# Tuning a minibinder against superoxide dismutase

The target is superoxide dismutase from Verrucomicrobiota.

Target sequence: MDAETMTLHHDKHHAAYVNNLNKAIAPYPDLQKKSLEELLSNLDAVPAEIRTTVRNNAGGHANHSHLWKTLANPGKKPERKLSKEIDEAFGSYDKWKEEMTKCAMGIFGSGWAWFARGKDGKLFIKPYPNQDSPLMEGAKLIYGIDVWEHAYYLKYHNLRSDYVKTCLELSAW

Starting binder: MILFEDDDWRLEAVIEEVIRRGETRYVSLGILTDKRKGKSAVVLGHEFPTRESAEFFVMEMYEHRDILLNYGIQVYRKLNQ

Predicted starting complex, target first:
């Protein structure tokens, strides 16, 4: 296997969401100029024939990029400014953790519990199915918990509630 | 797929099939095994509509295996201790 073949294979894996997205928007020069956030926040303006492809691949890329950042420094807490905003919006950090837990535990099947900042600057917590993202609402991502089918928690002696509690204690901000 | 292994730990990625409303879905799981205790925990997971997407996520776990191992050990310890 030559170096050019190895490079193409490696790039294919790293860029799958990006490649699928670029392929879908290739006929649409105006869309090619948009950021990931711009595409997701205005999906109604995306042609119907590619809308699902754009939603899934842009959403997937956004969610997975954020995932690896949040896992990189376990135990890091929010900085002082964000901590004050959390206290103001939710009452306390412990109360915020309660709301995140309720959100994550309420997801049927698989999805994400997201903590985000809306266009109006207000903080919120909401559940999102599949690869949907707060970016679709023009929000900015702060912290997310990915949850999956309950059967696999039991198969490996995890409970979703314990996993969510652990994530909230460990994930980096 | 074995992502990392030493004398104490084994980090693996597996893909499991789930049938939902008559359709096959694919769940990629990062599983950490404490080799001394013989116990395992799922430390990361996600569900996909196609096997290809699930396989892509396994490759992401491999590329970020140092992050996943460090995080996963802490998840495992909290879940089992």
């Amino acid at each position: 296997m030559d170096a050019e073949t190895m490079t193409l294979h490696h790039d294919k894996h790293h860029a799958a969401y990006v490649n699928n997205l670029n392929k879908a928007i290739a006929p649409y020069p105006d869309l090619q100029k948009k950021s990931l956030e711009e595409l997701l926040s205005n999906l109604d303006a995306v042609p119907a024939e590619i809308r699902t492809t754009v939603r899934n691949n842009a959403g997937g890329h956004a969610n997975h990029s954020h995932l690896w950042k949040t896992l990189a420094n376990p135990g890091k807490k929010p900085e002082r400014k964000l901590s004050k905003e959390i206290d103001e919006a939710f009452g306390s950090y412990d109360k915020w953790k309660e709301e995140m837990t309720k959100c994550a535990m309420g997801i049927f099947g698989s999805g994400w519990a997201w903590f985000a900042r809306g266009k109006d600057g207000k903080l919120f917590i909401k559940p999102y199915p599949n690869q949907d993202s707060p970016l679709m609402e023009g929000a900015k991502l702060i912290y997310g918990i990915d949850v999956w089918e309950h059967a696999y928690y039991l198969k490996y002696h995890n409970l979703r509630s314990d996993y969510v509690k652990t994530c909230l204690e460990l994930s980096a901000w | 797929m074995i992502l990392f292994e030493d004398d104490d730990w084994r980090l693996e990625a597996v893909i499991e099939e789930v049938i939902r409303r008559g359709e096959t879905r694919y769940v990629s799981l990062g599983i950490l095994t404490d080799k001394r205790k013989g116990k395992s925990a799922v430390v990361l997971g996600h569900e996909f509509p196609t096997r290809e997407s699930a396989e892509f996520f396994v490759m992401e776990m491999y590329e970020h295996r140092d992050i996943l191992l460090n995080y996963g050990i802490q998840v495992y310890r909290k879940l089992n201790q």

Every structure and outcome here comes from computer prediction, with nothing measured in a lab.

## 1. Positions 71 and 75

Q: The binder's Tyr71 touches target Leu71, Pro74 and Leu170, and its Val75 touches Tyr163 and Thr166. Which binds tighter, the start or a variant changing tyrosine 71 to tryptophan and valine 75 to phenylalanine?

A: The variant, by prediction, and it becomes the current lead. Trp71 adds target Cys167 and Phe75 adds Leu170, so the larger rings probably cover this greasy patch better.

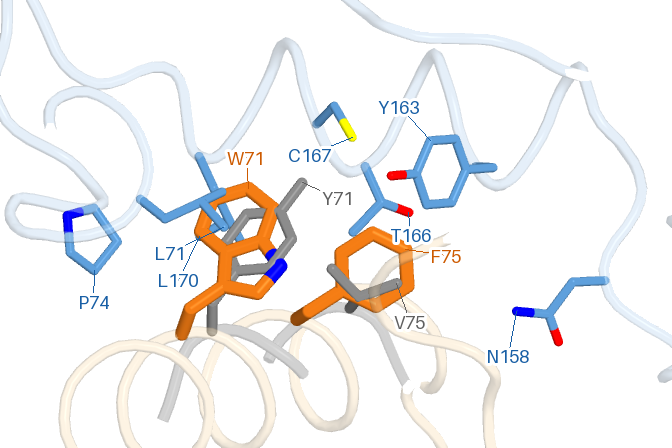
Tyrosine 71 to tryptophan and valine 75 to phenylalanine near target Leu71, Tyr163 and Leu170, with old side chains gray, new ones orange and target residues blue. In every panel, a dashed line is a polar contact in that particular model; the text counts only contacts that most of the models share.

## 2. Positions 40, 46 and 64

Q: Binder Ser40 has no steady contact, His46 touches target Trp112 and hydrogen-bonds to Gln131 and Asp146, and binder His64 meets Trp68. What happens on changing serine 40 to glutamate, histidine 46 to serine and histidine 64 to tyrosine?

A: Predicted binding rises sharply, and all three carry forward. Ser46 keeps both hydrogen bonds and adds one to target His64, perhaps fitting this polar pocket better. Tyr64 stays against Trp68, while Glu40 grazes Tyr156.

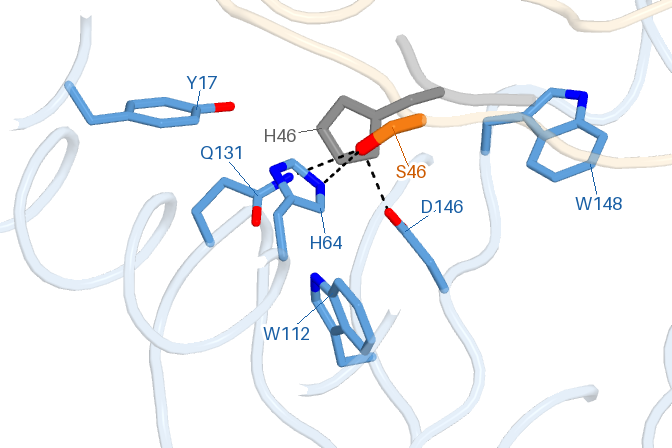
Histidine 46 to serine, with target His64, Gln131 and Asp146.

## 3. Positions 46, 62 and 74

Q: Binder Ser46 holds those hydrogen bonds, Tyr62 lacks a steady partner, and Gln74 touches target Pro74 and Leu170. Does changing serine 46, tyrosine 62 and glutamine 74 to arginine hurt?

A: Yes, predicted binding falls steeply. Arg46 forms a salt bridge with target Asp146 but may crowd the pocket. Arg74 loses Leu170, and Arg62 finds no partner.

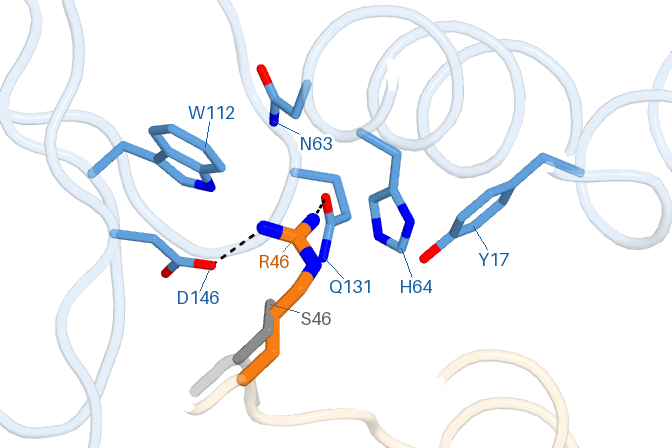
Serine 46 to arginine, with target His64, Trp112, Gln131 and Asp146.

## 4. Positions 16 and 52

Q: Binder Glu16 touches target Tyr152, salt-bridges Lys155 and hydrogen-bonds to Tyr156, while Glu52 brushes Asn20. Do glutamate 16 to glutamine and glutamate 52 to glycine improve binding?

A: No, predicted binding stays roughly level, and the current lead stands. Gln16 touches only target Tyr153, and Gly52 nothing, suggesting the salt bridge is dispensable here.

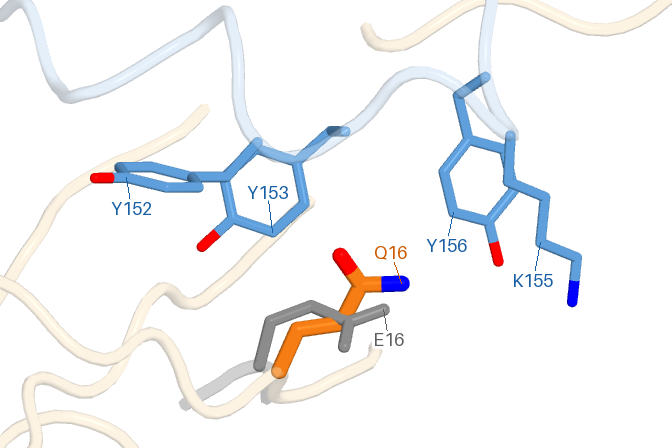
Glutamate 16 to glutamine, with target Tyr152, Tyr153, Lys155 and Tyr156.

## 5. Positions 42 and 56

Q: Binder Val42 rests against target Trp148 and Tyr156, and Phe56 against Ala16. Do valine 42 to methionine and phenylalanine 56 to tryptophan make the binder stickier?

A: No, it is modelled as about equally sticky, so neither is kept. Met42 adds target Tyr152, Tyr153 and Asn158, and Trp56 adds Ala15. More contact does not guarantee a gain.

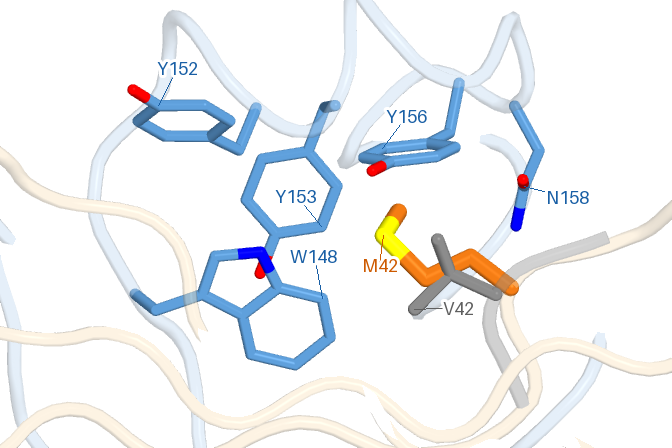
Valine 42 to methionine, with target Trp148, Tyr152, Tyr153, Tyr156 and Asn158.

## 6. Positions 60 and 71

Q: Binder Glu60 touches target His13, His14 and Trp68, hydrogen-bonding to His14. Trp71 covers Leu71, Pro74, Cys167 and Leu170. Can glutamate 60 to glutamine with tryptophan 71 to tyrosine out-bind the current lead?

A: Yes, it is predicted to, and it takes over. Gln60 hydrogen-bonds to target Trp68, where a neutral amide may sit more comfortably than a charge. Tyr71 gives up Cys167, so tryptophan appears unnecessary there.

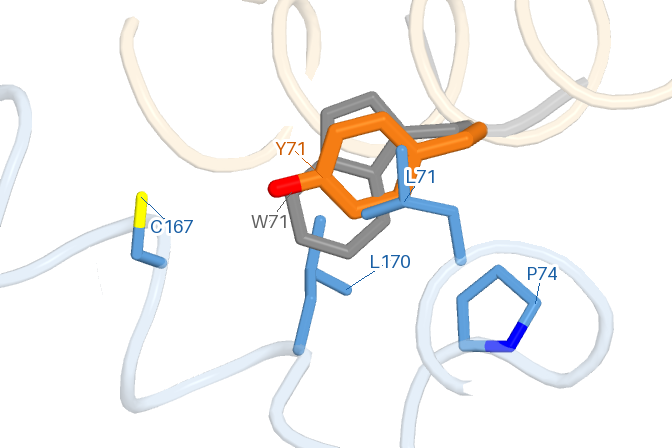
Tryptophan 71 to tyrosine, with target Leu71, Pro74, Cys167 and Leu170.

## 7. Positions 60, 75 and 78

Q: Binder Gln60 bonds to target Trp68, Phe75 contacts Tyr163, Thr166, Cys167 and Leu170, and Lys78 touches Leu170. Which binds tighter, the current lead or glutamine 60 to tyrosine, phenylalanine 75 to tryptophan and lysine 78 to methionine?

A: The current lead, by a wide predicted margin. Trp75 keeps the same partners and Met78 adds some, but Tyr60 loses the hydrogen bond and the binder shifts, possibly displaced by the extra bulk.

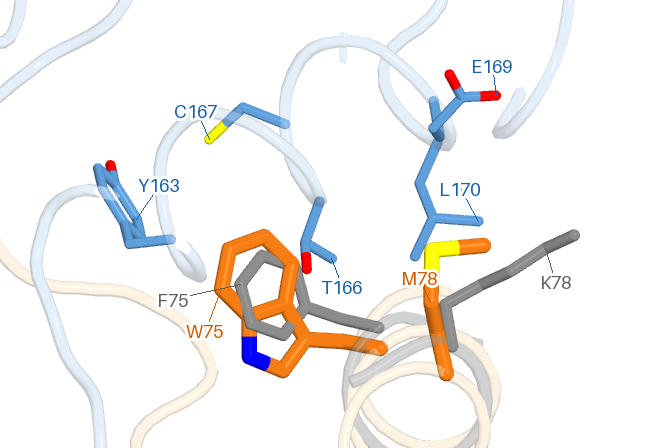
Phenylalanine 75 to tryptophan and lysine 78 to methionine, with target Tyr163, Thr166, Glu169 and Leu170.

## 8. Positions 48, 60 and 68

Q: Binder Phe48 lies against target His64, while Gln60 and Leu68 meet target Trp68. What follows from phenylalanine 48 to aspartate, glutamine 60 to leucine and leucine 68 to glutamate?

A: Binding likely drops a long way. The variant cannot be placed reliably, so its contacts are unknown. Putting acids where hydrophobic side chains met rings is a plausible cause.

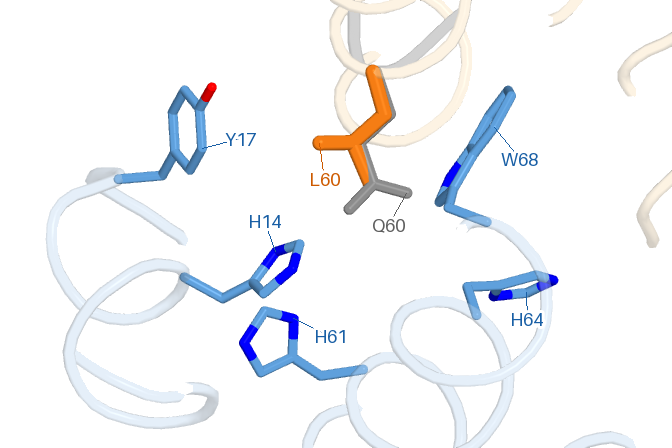
Glutamine 60 to leucine, overlaid on the earlier pose, with target His14, His64 and Trp68.

## 9. Positions 29, 41 and 74

Q: Binder Leu29 spans target Trp148 and Tyr156, Ala41 skims Asn158, and Gln74 meets Pro74 and Leu170. Do leucine 29 to alanine, alanine 41 to lysine and glutamine 74 to glutamate hurt?

A: Yes, the predicted loss is large. Ala29 no longer reaches target Tyr156, Lys41 has no steady partner, and Glu74 loses Pro74. Thinner coverage of the aromatic patch may contribute.

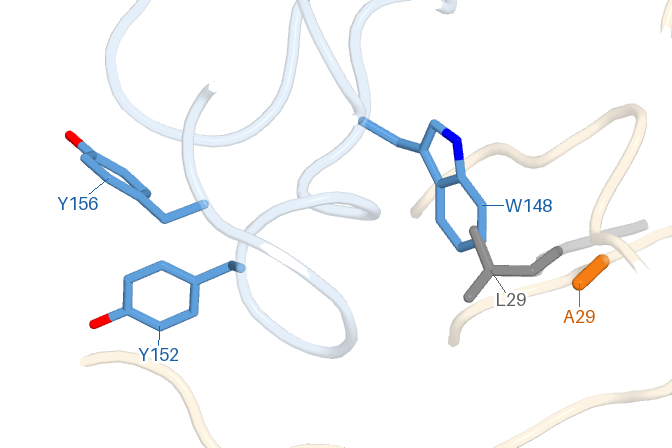
Leucine 29 to alanine, with target Trp148, Tyr152 and Tyr156.

## 10. Positions 40, 64 and 74

Q: Binder Glu40 grazes target Tyr156 and His157, Tyr64 meets Trp68, and Gln74 touches Pro74 and Leu170. Do glutamate 40 to serine, tyrosine 64 to leucine and glutamine 74 to leucine improve binding?

A: No, computed binding hardly moves, and the current lead remains. Both leucines keep the old partners. Replacing two of step 2's changes without penalty hints that Ser46 drove that gain, though it is never tested alone.

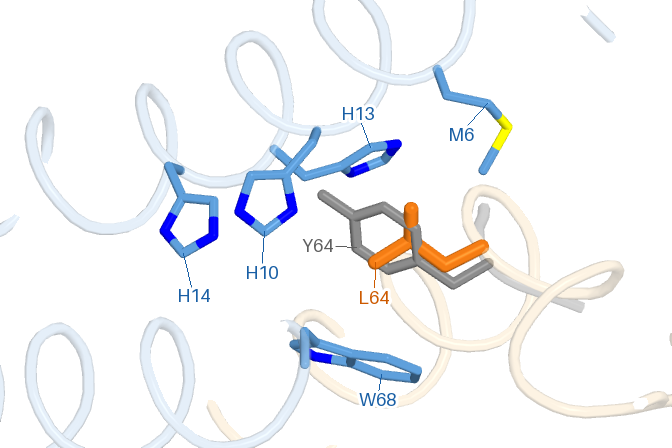
Tyrosine 64 to leucine, with target His13, His14 and Trp68.

## 11. Positions 44 and 75

Q: Binder Leu44 contacts target Trp68 and Leu71, and Phe75 covers the patch around Cys167. Do leucine 44 to valine and phenylalanine 75 to leucine make the binder stickier?

A: No, it is predicted to be far less sticky. Val44 makes only glancing contacts, and Leu75 loses target Cys167. Both are hydrophobic but probably too small.

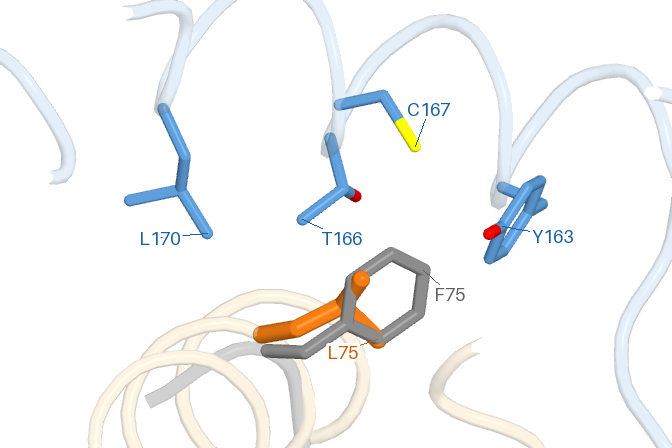
Phenylalanine 75 to leucine, with target Tyr163, Thr166, Cys167 and Leu170.

## 12. Positions 31, 57 and 75

Q: Binder Ile31 touches target Tyr156, Phe57 meets His64 and Trp68, and Phe75 sits by Cys167. Can isoleucine 31 to phenylalanine, phenylalanine 57 to tryptophan and phenylalanine 75 to valine out-bind the current lead?

A: No, the prediction falls far short. Phe31 loses steady contact, Trp57 loses target Trp68, and Val75 keeps only Thr166. Shape seems to matter as much as greasiness.

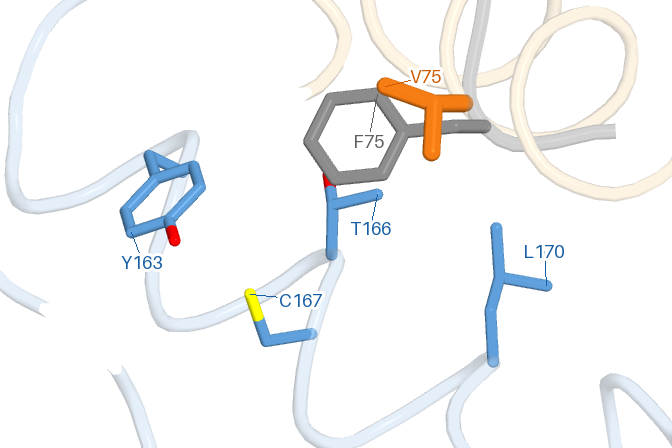
Phenylalanine 75 to valine, with target Tyr163, Thr166, Cys167 and Leu170.

## 13. Positions 40 and 79

Q: Binder Glu40 brushes target Tyr156 and His157, and Leu79 touches Asp162. Which binds tighter, the current lead or glutamate 40 to tryptophan with leucine 79 to proline?

A: The current lead is expected to, by far. The binder moves, Trp40 only skims target Lys155, and Pro79 loses contact. Proline may disturb the end of the binder's helix.

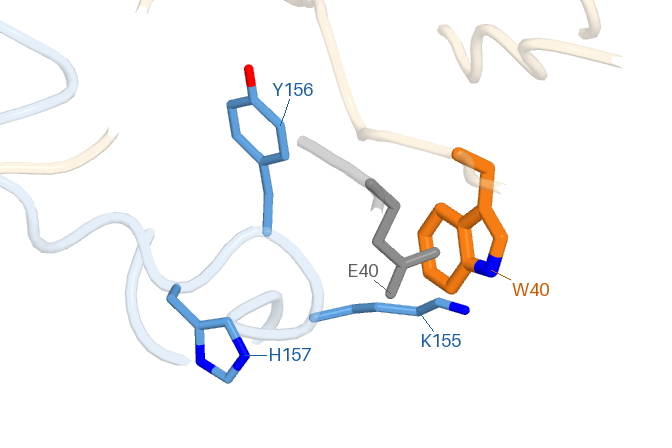
Glutamate 40 to tryptophan, with target Lys155, Tyr156 and His157.

## 14. Positions 64 and 75

Q: Binder Tyr64 leans on target Trp68, and Phe75 on Tyr163, Thr166, Cys167 and Leu170. What happens with tyrosine 64 to serine and phenylalanine 75 to glutamine?

A: Binding likely plunges, and no dependable arrangement emerges. Smaller polar side chains would presumably leave both hydrophobic surfaces poorly covered.

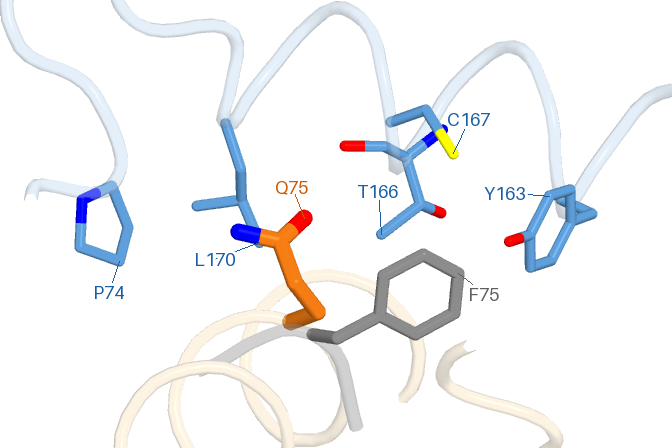
Phenylalanine 75 to glutamine, overlaid on the earlier pose, with target Tyr163, Cys167 and Leu170.

## 15. Positions 40 and 60

Q: Binder Glu40 lightly touches target Tyr156 and His157, and Gln60 hydrogen-bonds to Trp68. Do glutamate 40 to leucine and glutamine 60 to methionine hurt?

A: Yes, predicted binding suffers badly. Leu40 settles against target Tyr156, and Met60 against His13 and Trp68. The missing hydrogen bond may matter, and binder Glu16 also loses its salt bridge, though step 4 tolerates that.

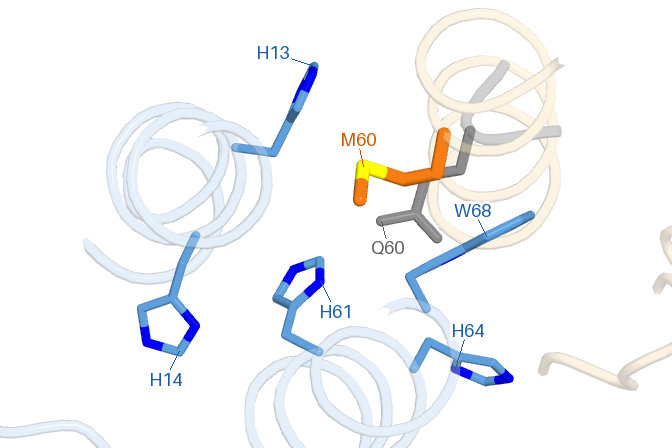
Glutamine 60 to methionine, with target His13, His14 and Trp68.

## 16. Positions 42, 44 and 67

Q: Binder Val42 touches target Trp148 and Tyr156, Leu44 meets Trp68 and Leu71, and Ile67 meets Leu71 and Ala72. Do valine 42 to lysine, leucine 44 to glutamine and isoleucine 67 to histidine improve binding?

A: No, predicted binding is much worse, and the variant's placement is uncertain. Polar side chains probably suit these hydrophobic sites poorly.

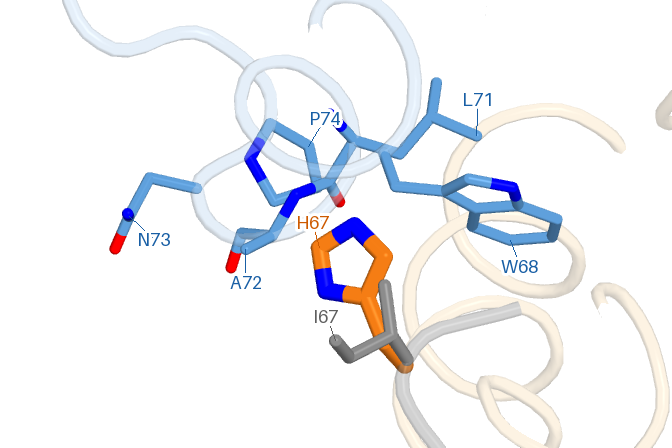
Isoleucine 67 to histidine, overlaid on the earlier pose, with target Trp68, Leu71 and Ala72.

## What this target wants

The best design comes from step 6. It carries Glu40, Ser46, Gln60, Tyr64 and Phe75, and is predicted to bind far better than the start, with a confidently modelled interface.

Final binder: MILFEDDDWRLEAVIEEVIRRGETRYVSLGILTDKRKGKEAVVLGSEFPTRESAEFFVMQMYEYRDILLNYGIQFYRKLNQ

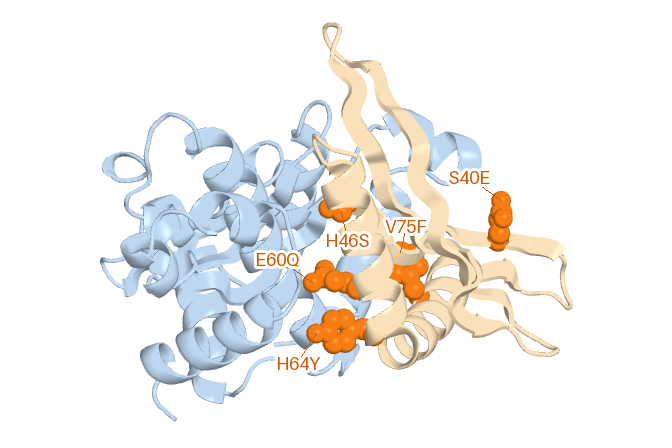
The final complex, with the target pale blue, the binder pale orange and side chains differing from the start as orange spheres.

Changes always come in groups, so individual preferences are inferences. The predictions favor well-fitted hydrophobic cover: binder Leu29, Ile31 and Val42 on the target's Trp148 and Tyr156 patch, and binder Leu44, Phe48, Phe57, Ile67 and Leu68 around target His64, Trp68 and Leu71. Binder position 64 takes tyrosine or leucine, and 71 tyrosine or tryptophan. At 75 they favor phenylalanine, facing target Tyr163, Cys167 and Leu170.

They also favor two neutral hydrogen-bonding residues: a small serine at binder position 46, reaching target His64, Gln131 and Asp146, and glutamine at 60, reaching Trp68.

They argue against shrinking the hydrophobic anchors or making them polar, and against arginine at binder position 46, hydrophobic replacements at 40 or 60, tryptophan at 75 and proline at 79.